Substitutions in a nanobody against a GIY-YIG domain-containing protein

The target is a GIY-YIG domain-containing protein from Hyphomicrobiales: MSNLPFRPYTSVSPPTILWHGQSGVRYPFELWPIGTVFRDHPGVYIFCKPAANGNWDAVYIGETKSFQSRLTDGLAQHHQWVSIVHCGASHLCVMHVPGGLTLRERIETDLRRHIKTPCNLQ

The starting nanobody, numbered sequentially along its chain, is: QVQLVETGGGLVQTGGSLRLSCKASGRTSDINVMGWFRQAPGKERDFVAKILLQLGIITYADSVKGRFTISRDNASNMVYLLMNNLKPEDTAVYYCAATTVIVQDQNRAESYDYWGQGTQVTVSS

The two are predicted to dock like this:
Amino acid sequence: MSNLPFRPYTSVSPPTILWHGQSGVRYPFELWPIGTVFRDHPGVYIFCKPAANGNWDAVYIGETKSFQSRLTDGLAQHHQWVSIVHCGASHLCVMHVPGGLTLRERIETDLRRHIKTPCNLQ
Amino acid sequence: QVQLVETGGGLVQTGGSLRLSCKASGRTSDINVMGWFRQAPGKERDFVAKILLQLGIITYADSVKGRFTISRDNASNMVYLLMNNLKPEDTAVYYCAATTVIVQDQNRAESYDYWGQGTQVTVSS
């Protein structure tokens, strides 16, 4: 038996999705449903949804010193939450970025310059 | 390393049906996206359908919506393409494709790392 089964539909480990920055860097994000409980890690996040053509649309791109604070405990108080919900986001991508605010802001900017968010202009 | 093998192609009359099968073997637990592409003579490979295995999200090209159905059997590592109401325009070599990561543009052939050998589908008028 050389074959392993495909991963279960409800696998505990998320798939990776690559988002491109204007620099040409491909950033690996974990792709989770909205409502996922996150640990206290800093990084960059993208609210997104699947589009009708099967590609992924970004709704909002941000950074935080704490995924737990911004995306779990404070999700409903997120400053863009009403707009994010109105635009139909269903998923939340996260990428752990240790190393401080300057690096997180550089990555956020690189992504924002390439990735359009037409429903929720940034 | 992943290997993909397509079966089920053949000759069929307009309005007929075929079911294509794709068997995945090797490190199949790493696969997150499987899809079908087709290539008519002198043309590039065109997207037909895909399934995001962990998320269960299914997408079809507009030209096949309502006629084609993609499905899977996780226990057997199979992905299927049921093609109903076939037209001469569906004549092509059909390829199964797979990859381990999701990308923003998952409808391009360049986004897939693994490919089967292809199976010919010919729809006669």
């Amino acid at each position: 038996m050389s074959n392993l089964p495909f991963r279960p539909y409800t696998s505990v480990s998320p798939p990776t999705i690559l988002w491109h920055g204007q620099s040409g860097v491909r950033y690996p994000f974990e792709l989770w449903p909205i409502g996922t409980v996150f640990r206290d890690h800093p990084g960059v996040y993208i609210f997104c949804k699947p589009a009708a053509n099967g590609n992924w649309d970004a709704v909002y791109i941000g950074e935080t010193k704490s995924f737990q604070s911004r995306l779990t405990d404070g999700l409903a108080q997120h400053h863009q939450w009403v707009s994010i919900v109105h635009c139909g986001a269903s998923h939340l991508c996260v990428m752990h970025v240790p190393g401080g605010l300057t690096l997180r802001e550089r990555i956020e900017t690189d992504l924002r310059r390439h990735i359009k968010t037409p429903c929720n202009l940034q | 390393q992943v290997q993909l093998v397509e079966t089920g192609g053949g000759l069929v009359q307009t309005g007929g049906s075929l079911r294509l099968s794709c068997k995945a073997s090797g490190r199949t637990s790493d696969i997150n996206v499987m899809g079908w592409f087709r290539q008519a003579p002198g043309k590039e490979r065109d997207f037909v359908a895909k399934i995001l295995l962990q998320l269960g999200i299914i997408t079809y090209a507009d030209s096949v919506k309502g006629r084609f159905t993609i499905s899977r059997d996780n226990a057997s590592n199979m992905v299927y393409l049921l093609m109903n109401n076939l037209k001469p325009e569906d004549t092509a070599v059909y390829y199964c494709a797979a990859t381990t990561v999701i990308v923003q543009d998952q409808n391009r052939a360049e986004s897939y790392d693994y490919w089967g050998q292809g199976t010919q589908v010919t729809v006669s008028s």

All structures and effects on binding here are computed predictions, not measurements.

Trial 1. What follows from changing the nanobody's G to H at position 26, I to L at 102 and V to R at 103? G26 in CDR1 grazes target S2, N3 and L4. In CDR3, I102 rests against target P15 and I17 and forms backbone hydrogen bonds with T16 and L18, while V103 touches target L18.

Result: Predicted affinity falls sharply, and no reliable complex emerges. A charged arginine may suit the hydrophobic target L18 poorly, but the substitutions cannot be judged separately.

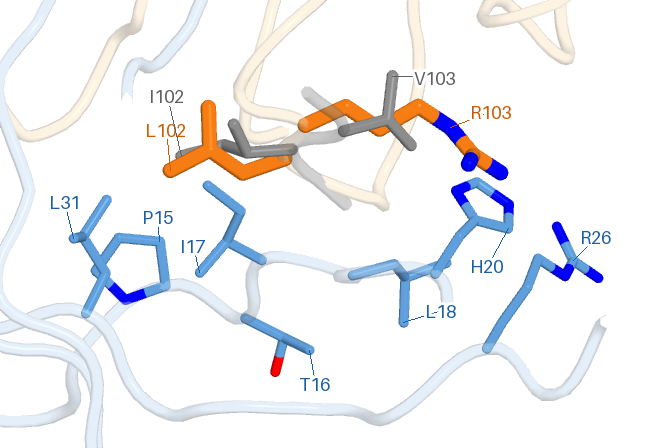
Substitutions at 102 and 103, overlaid on the parent pose near target P15 to L18, with old side chains gray, new ones orange and target residues blue. The close-ups each come from a single predicted structure, whose polar contacts are dashed; a bond that most other predictions lack is treated as absent in the text.

Trial 2. How does the nanobody fare with K to P at position 50, L to G at 55 and V to A at 103? In CDR2, K50 hydrogen-bonds to the backbone of target G54, and L55 contacts target P15, L31 and W56. V103 meets target L18.

Result: Computed binding goes far down, leaving the pose uncertain. Losing a hydrogen-bond donor and hydrophobic surface together could explain this.

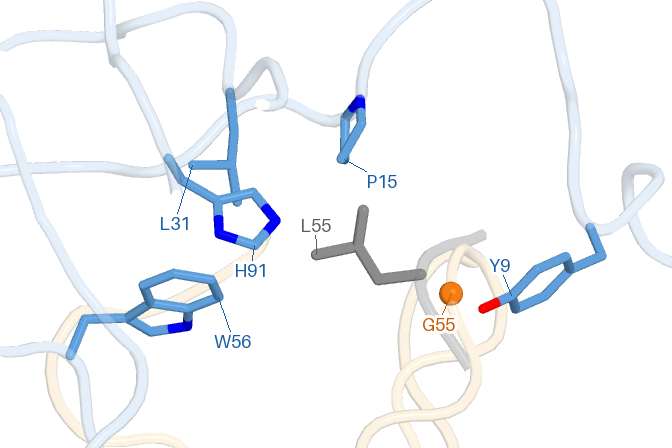
L to G at position 55, overlaid on the parent pose near target P15, L31 and W56.

Trial 3. What about S to R at position 29, L to Y at 53 and Q to L at 104? S29 in CDR1 touches target L4 and bonds through its backbone to R7. L53 in CDR2 contacts target F6. Q104 in CDR3 lies against target W19 and pairs backbones with W56.

Result: The combination is predicted to weaken binding greatly, with no dependable placement. Crowding at 29 or 53 is plausible, as is lost polarity at 104.

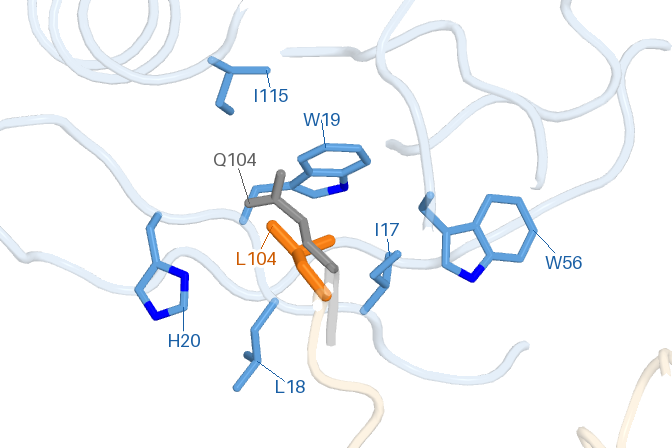
Q to L at position 104, overlaid on the parent pose near target W19, H20 and W56.

Trial 4. What happens with D to E at position 30, N to Q at 32 and V to T at 103? In CDR1, D30 brushes target R7, and N32 brushes R7 and P15. V103 sits against target L18.

Result: Predicted affinity rises, and this variant becomes the parent sequence. E30 still only skims target R7, Q32 settles against P15, and T103 lightly touches I17, L18 and W56. Glutamine's extra reach may help, though no substitution is tested alone.

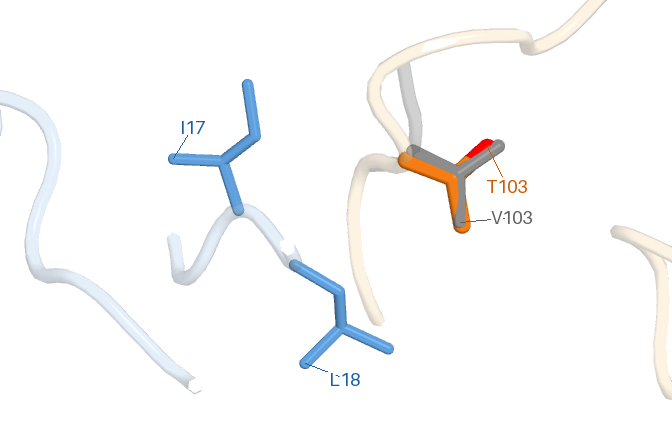
V to T at position 103, beside target I17 and L18.

Trial 5. What is the effect of Q to L at position 32, M to V at 34 and T to V at 103? In CDR1, Q32 contacts target P15 and M34 contacts F6. T103 grazes target I17, L18 and W56.

Result: Computed binding drops steeply, and the complex is unresolved. The starting nanobody accommodates V103, so suspicion leans toward the CDR1 changes.

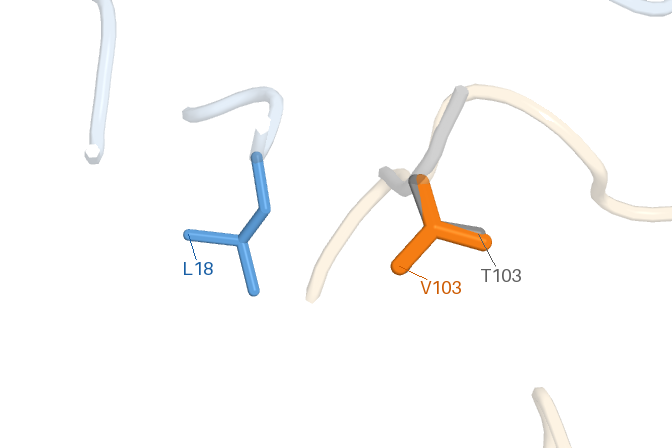
T to V at position 103, beside target L18.

Trial 6. How does binding respond to S to K at position 29 and G to S at 56? The backbone of S29 hydrogen-bonds to target R7, while G56 in CDR2 has no lasting target contact.

Result: Predicted affinity falls. Neither new residue holds a contact, so the bond from position 29 is gone. Lysine, like the arginine tried earlier, may be unwelcome near the positive target R7, although S56 could also contribute.

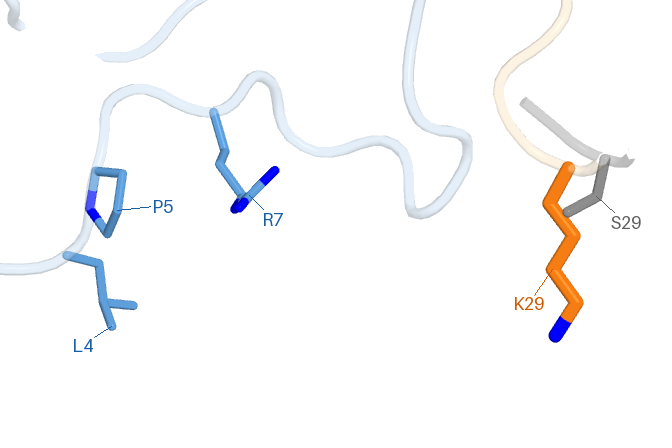
S to K at position 29, near target L4, P5 and R7.

Trial 7. What does N to K at position 107 do? This CDR3 asparagine hydrogen-bonds to the backbone of target N53.

Result: It is predicted to weaken binding severely, and no trustworthy pose remains. Lysine can donate hydrogen bonds, but its length and charge probably fit poorly where a short amide reaches the target loop.

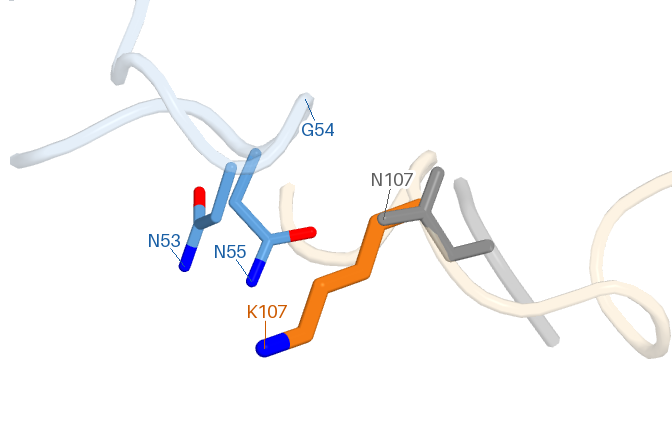
N to K at position 107, near target N53, G54 and N55.

Trial 8. What comes of L to D at position 55? In the parent sequence, this CDR2 leucine leans on target W56.

Result: Computed binding goes down heavily, without a credible complex. Aspartate offers little hydrophobic surface and is costly to strip of water, which likely makes it a poor neighbor for tryptophan.

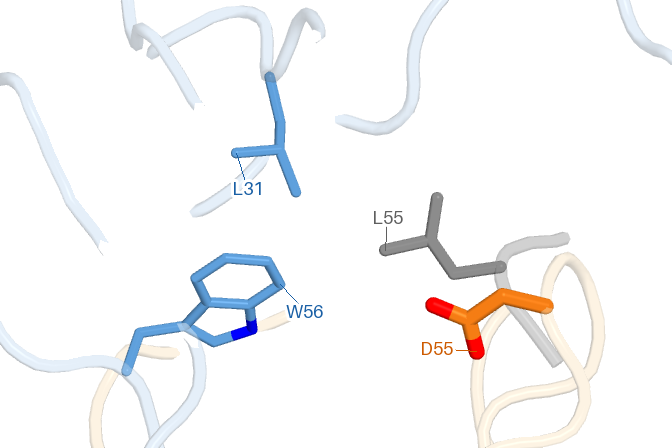
L to D at position 55, near target L31 and W56.

Trial 9. How does K to R at position 50 turn out? K50 touches target G54 and hydrogen-bonds to its backbone.

Result: Predicted affinity falls a long way, and the nanobody's placement becomes uncertain. The charge is preserved, so the broader tip of arginine may be the problem.

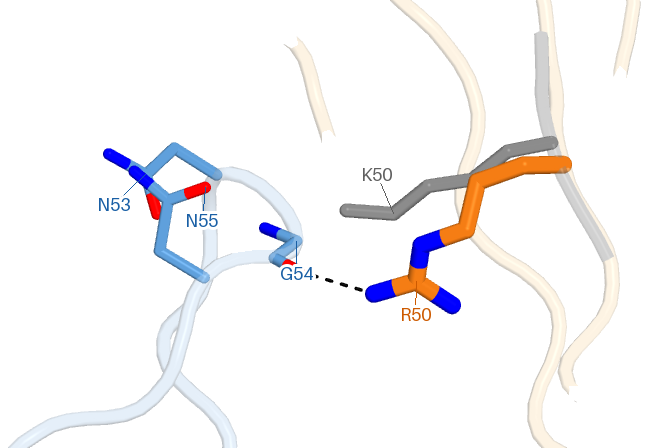
K to R at position 50, near target N53, G54 and N55.

Trial 10. What happens with M to V at position 34 and A to P at 109? M34 contacts target F6, while A109 in CDR3 makes no consistent target contact.

Result: Computed binding goes up, and both substitutions enter the parent sequence. Neither new residue keeps a target contact, so contacts do not explain the gain. Proline might stiffen CDR3. Since V34 is tolerated here, L32 becomes the likelier liability in trial 5.

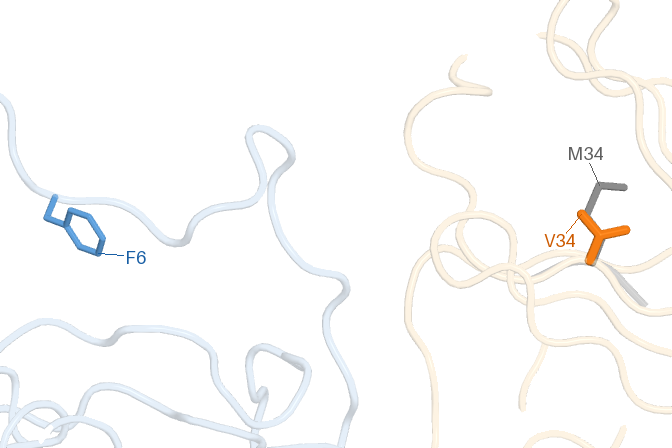
M to V at position 34, near target F6.

Trial 11. What follows from Q to W at position 106? The backbone of this CDR3 residue hydrogen-bonds to target N55.

Result: Predicted affinity plunges, and no convincing pose is found. Tryptophan has the same backbone groups, so its bulky rings may crowd the site or reshape the loop.

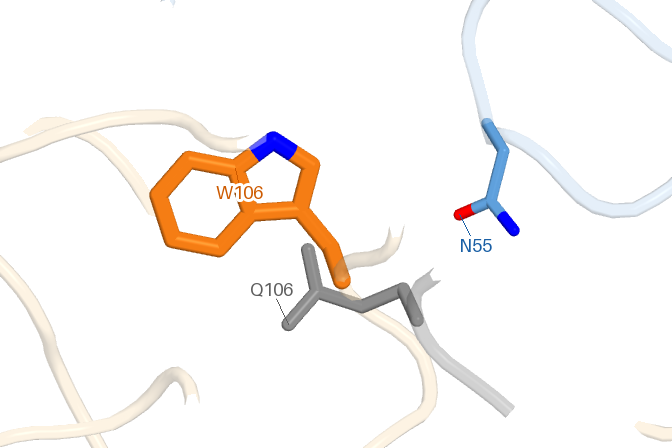
Q to W at position 106, beside target N55.

Trial 12. What does L to D at position 52 do? This CDR2 leucine rests against target W56.

Result: The change is predicted to strengthen binding and joins the parent sequence. D52 has no persistent target contact, and the nanobody's L55 and I57 also let go of target W56. However, its Q32 gains a hydrogen bond to target R7, Q54 gains contact with R7, and framework R72 bonds to target Y9. The benefit seems indirect, perhaps from the nanobody settling toward the target's N-terminal loop.

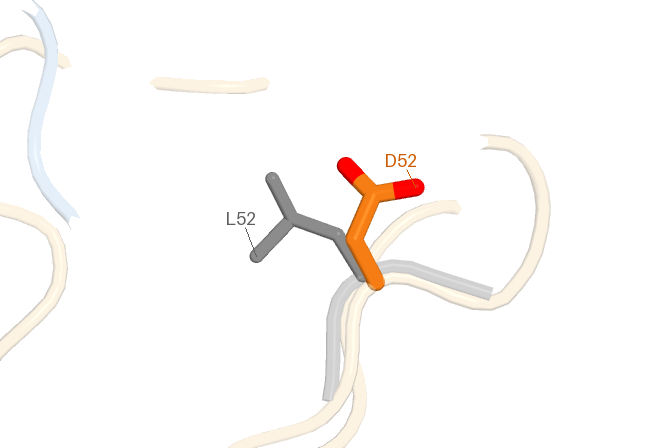
L to D at position 52, with the two nanobodies superimposed and no target residue close enough to draw.

Trial 13. What about N to Y at position 107? N107 still hydrogen-bonds to the backbone of target N53.

Result: Computed binding goes down markedly, with no reliable pose. Tyrosine and lysine differ in chemistry but both exceed asparagine in size, suggesting a need for a compact hydrogen-bond donor.

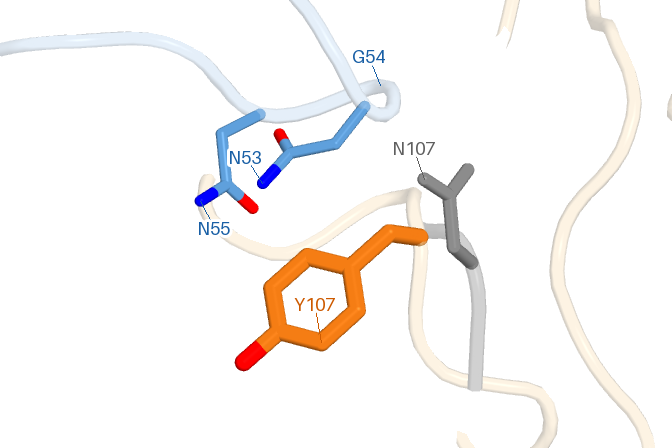
N to Y at position 107, near target N53, G54 and N55.

Trial 14. How does the nanobody fare with I to E at position 31, L to Q at 55 and I to L at 102? I31 in CDR1 contacts target F6, and L55 now contacts target P15. I102 touches target P15 and I17 and pairs backbones with T16 and L18.

Result: Predicted affinity falls sharply, and the pose moves. L102 preserves the isoleucine's contacts, but E31 and Q55 lose theirs. Nanobody A24 and T28 leave target F6, and T28 loses its bond to L4. New bonds from nanobody Q104 to target W56 and from D105 to target N55 do not compensate. The polar replacements at hydrophobic contacts are the likelier cause.

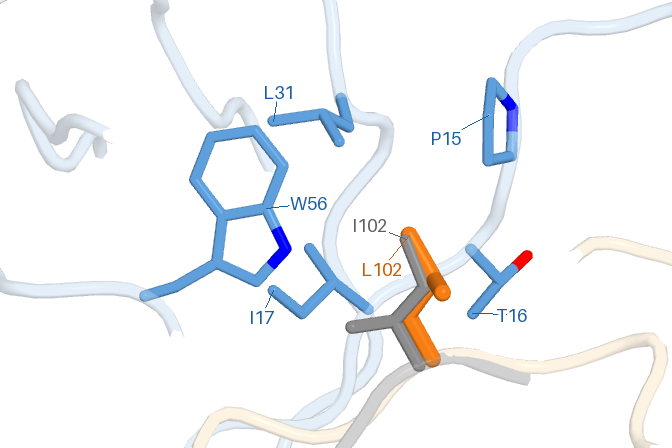
I to L at position 102, near target P15, T16 and I17.

Trial 15. What is the effect of L to I at position 53? L53 lies against target F6.

Result: This is predicted to weaken binding, so the parent sequence stays. I53 touches target F6 and R7, nanobody L55 and I57 regain target W56, and T103 meets target L18. However, nanobody K50 and Q104 lose hydrogen bonds to target N55. Branching nearer the backbone may nudge CDR2, trading those bonds for less useful packing.

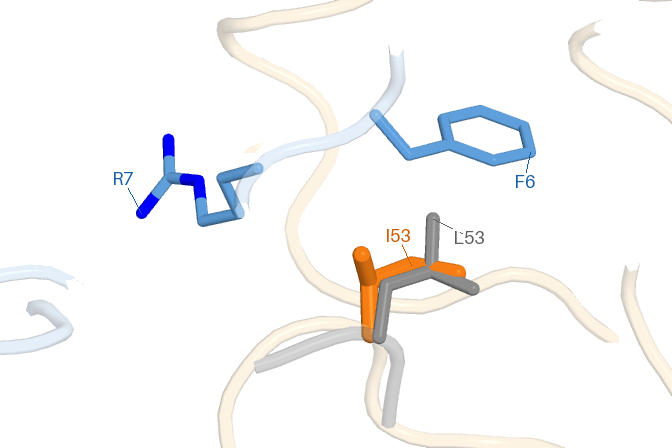
L to I at position 53, beside target F6 and R7.

The best design is that of trial 12, with predicted affinity far above the start. It carries E30, Q32, V34, D52, T103 and P109: QVQLVETGGGLVQTGGSLRLSCKASGRTSEIQVVGWFRQAPGKERDFVAKIDLQLGIITYADSVKGRFTISRDNASNMVYLLMNNLKPEDTAVYYCAATTVITQDQNRPESYDYWGQGTQVTVSS

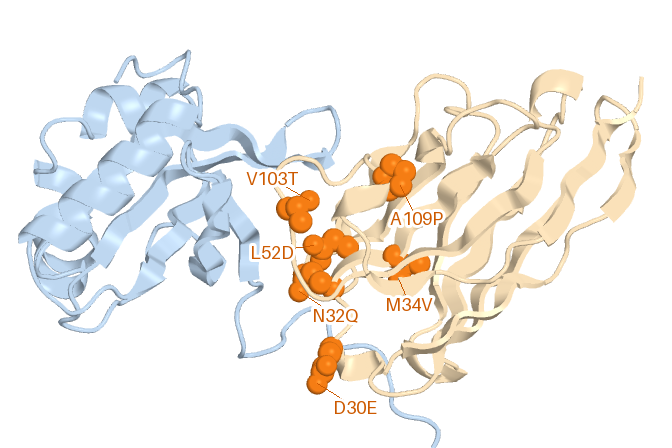
The final complex, with the target pale blue, the nanobody pale orange and side chains differing from the start as orange spheres.

The predictions favor a nanobody that surrounds target F6 with hydrophobic A24, I31, L53 and V79, supported by T28 and N77, which hydrogen-bond to the nearby target backbone. They favor polar Q32 and Q54 for target R7, and R72 for target Y9. Nanobody L55 and I102 supply hydrophobic contact with target P15, and the backbone at 102 pairs with the target's T16 to L18 strand. Target N53 to N55 appears to need precisely fitted hydrogen bonding from nanobody K50, N107 and the backbones of Q104 and Q106.

The predictions disfavor larger side chains at 50, 106 and 107, aspartate at 55 and isoleucine at 53. Less certainly, they disfavor positive charge at 29 and negative charge at 31. Hydrophobic contacts from positions 34 and 52 appear dispensable, and extra packing against target W56 seems not to be worth the loss of hydrogen bonds elsewhere.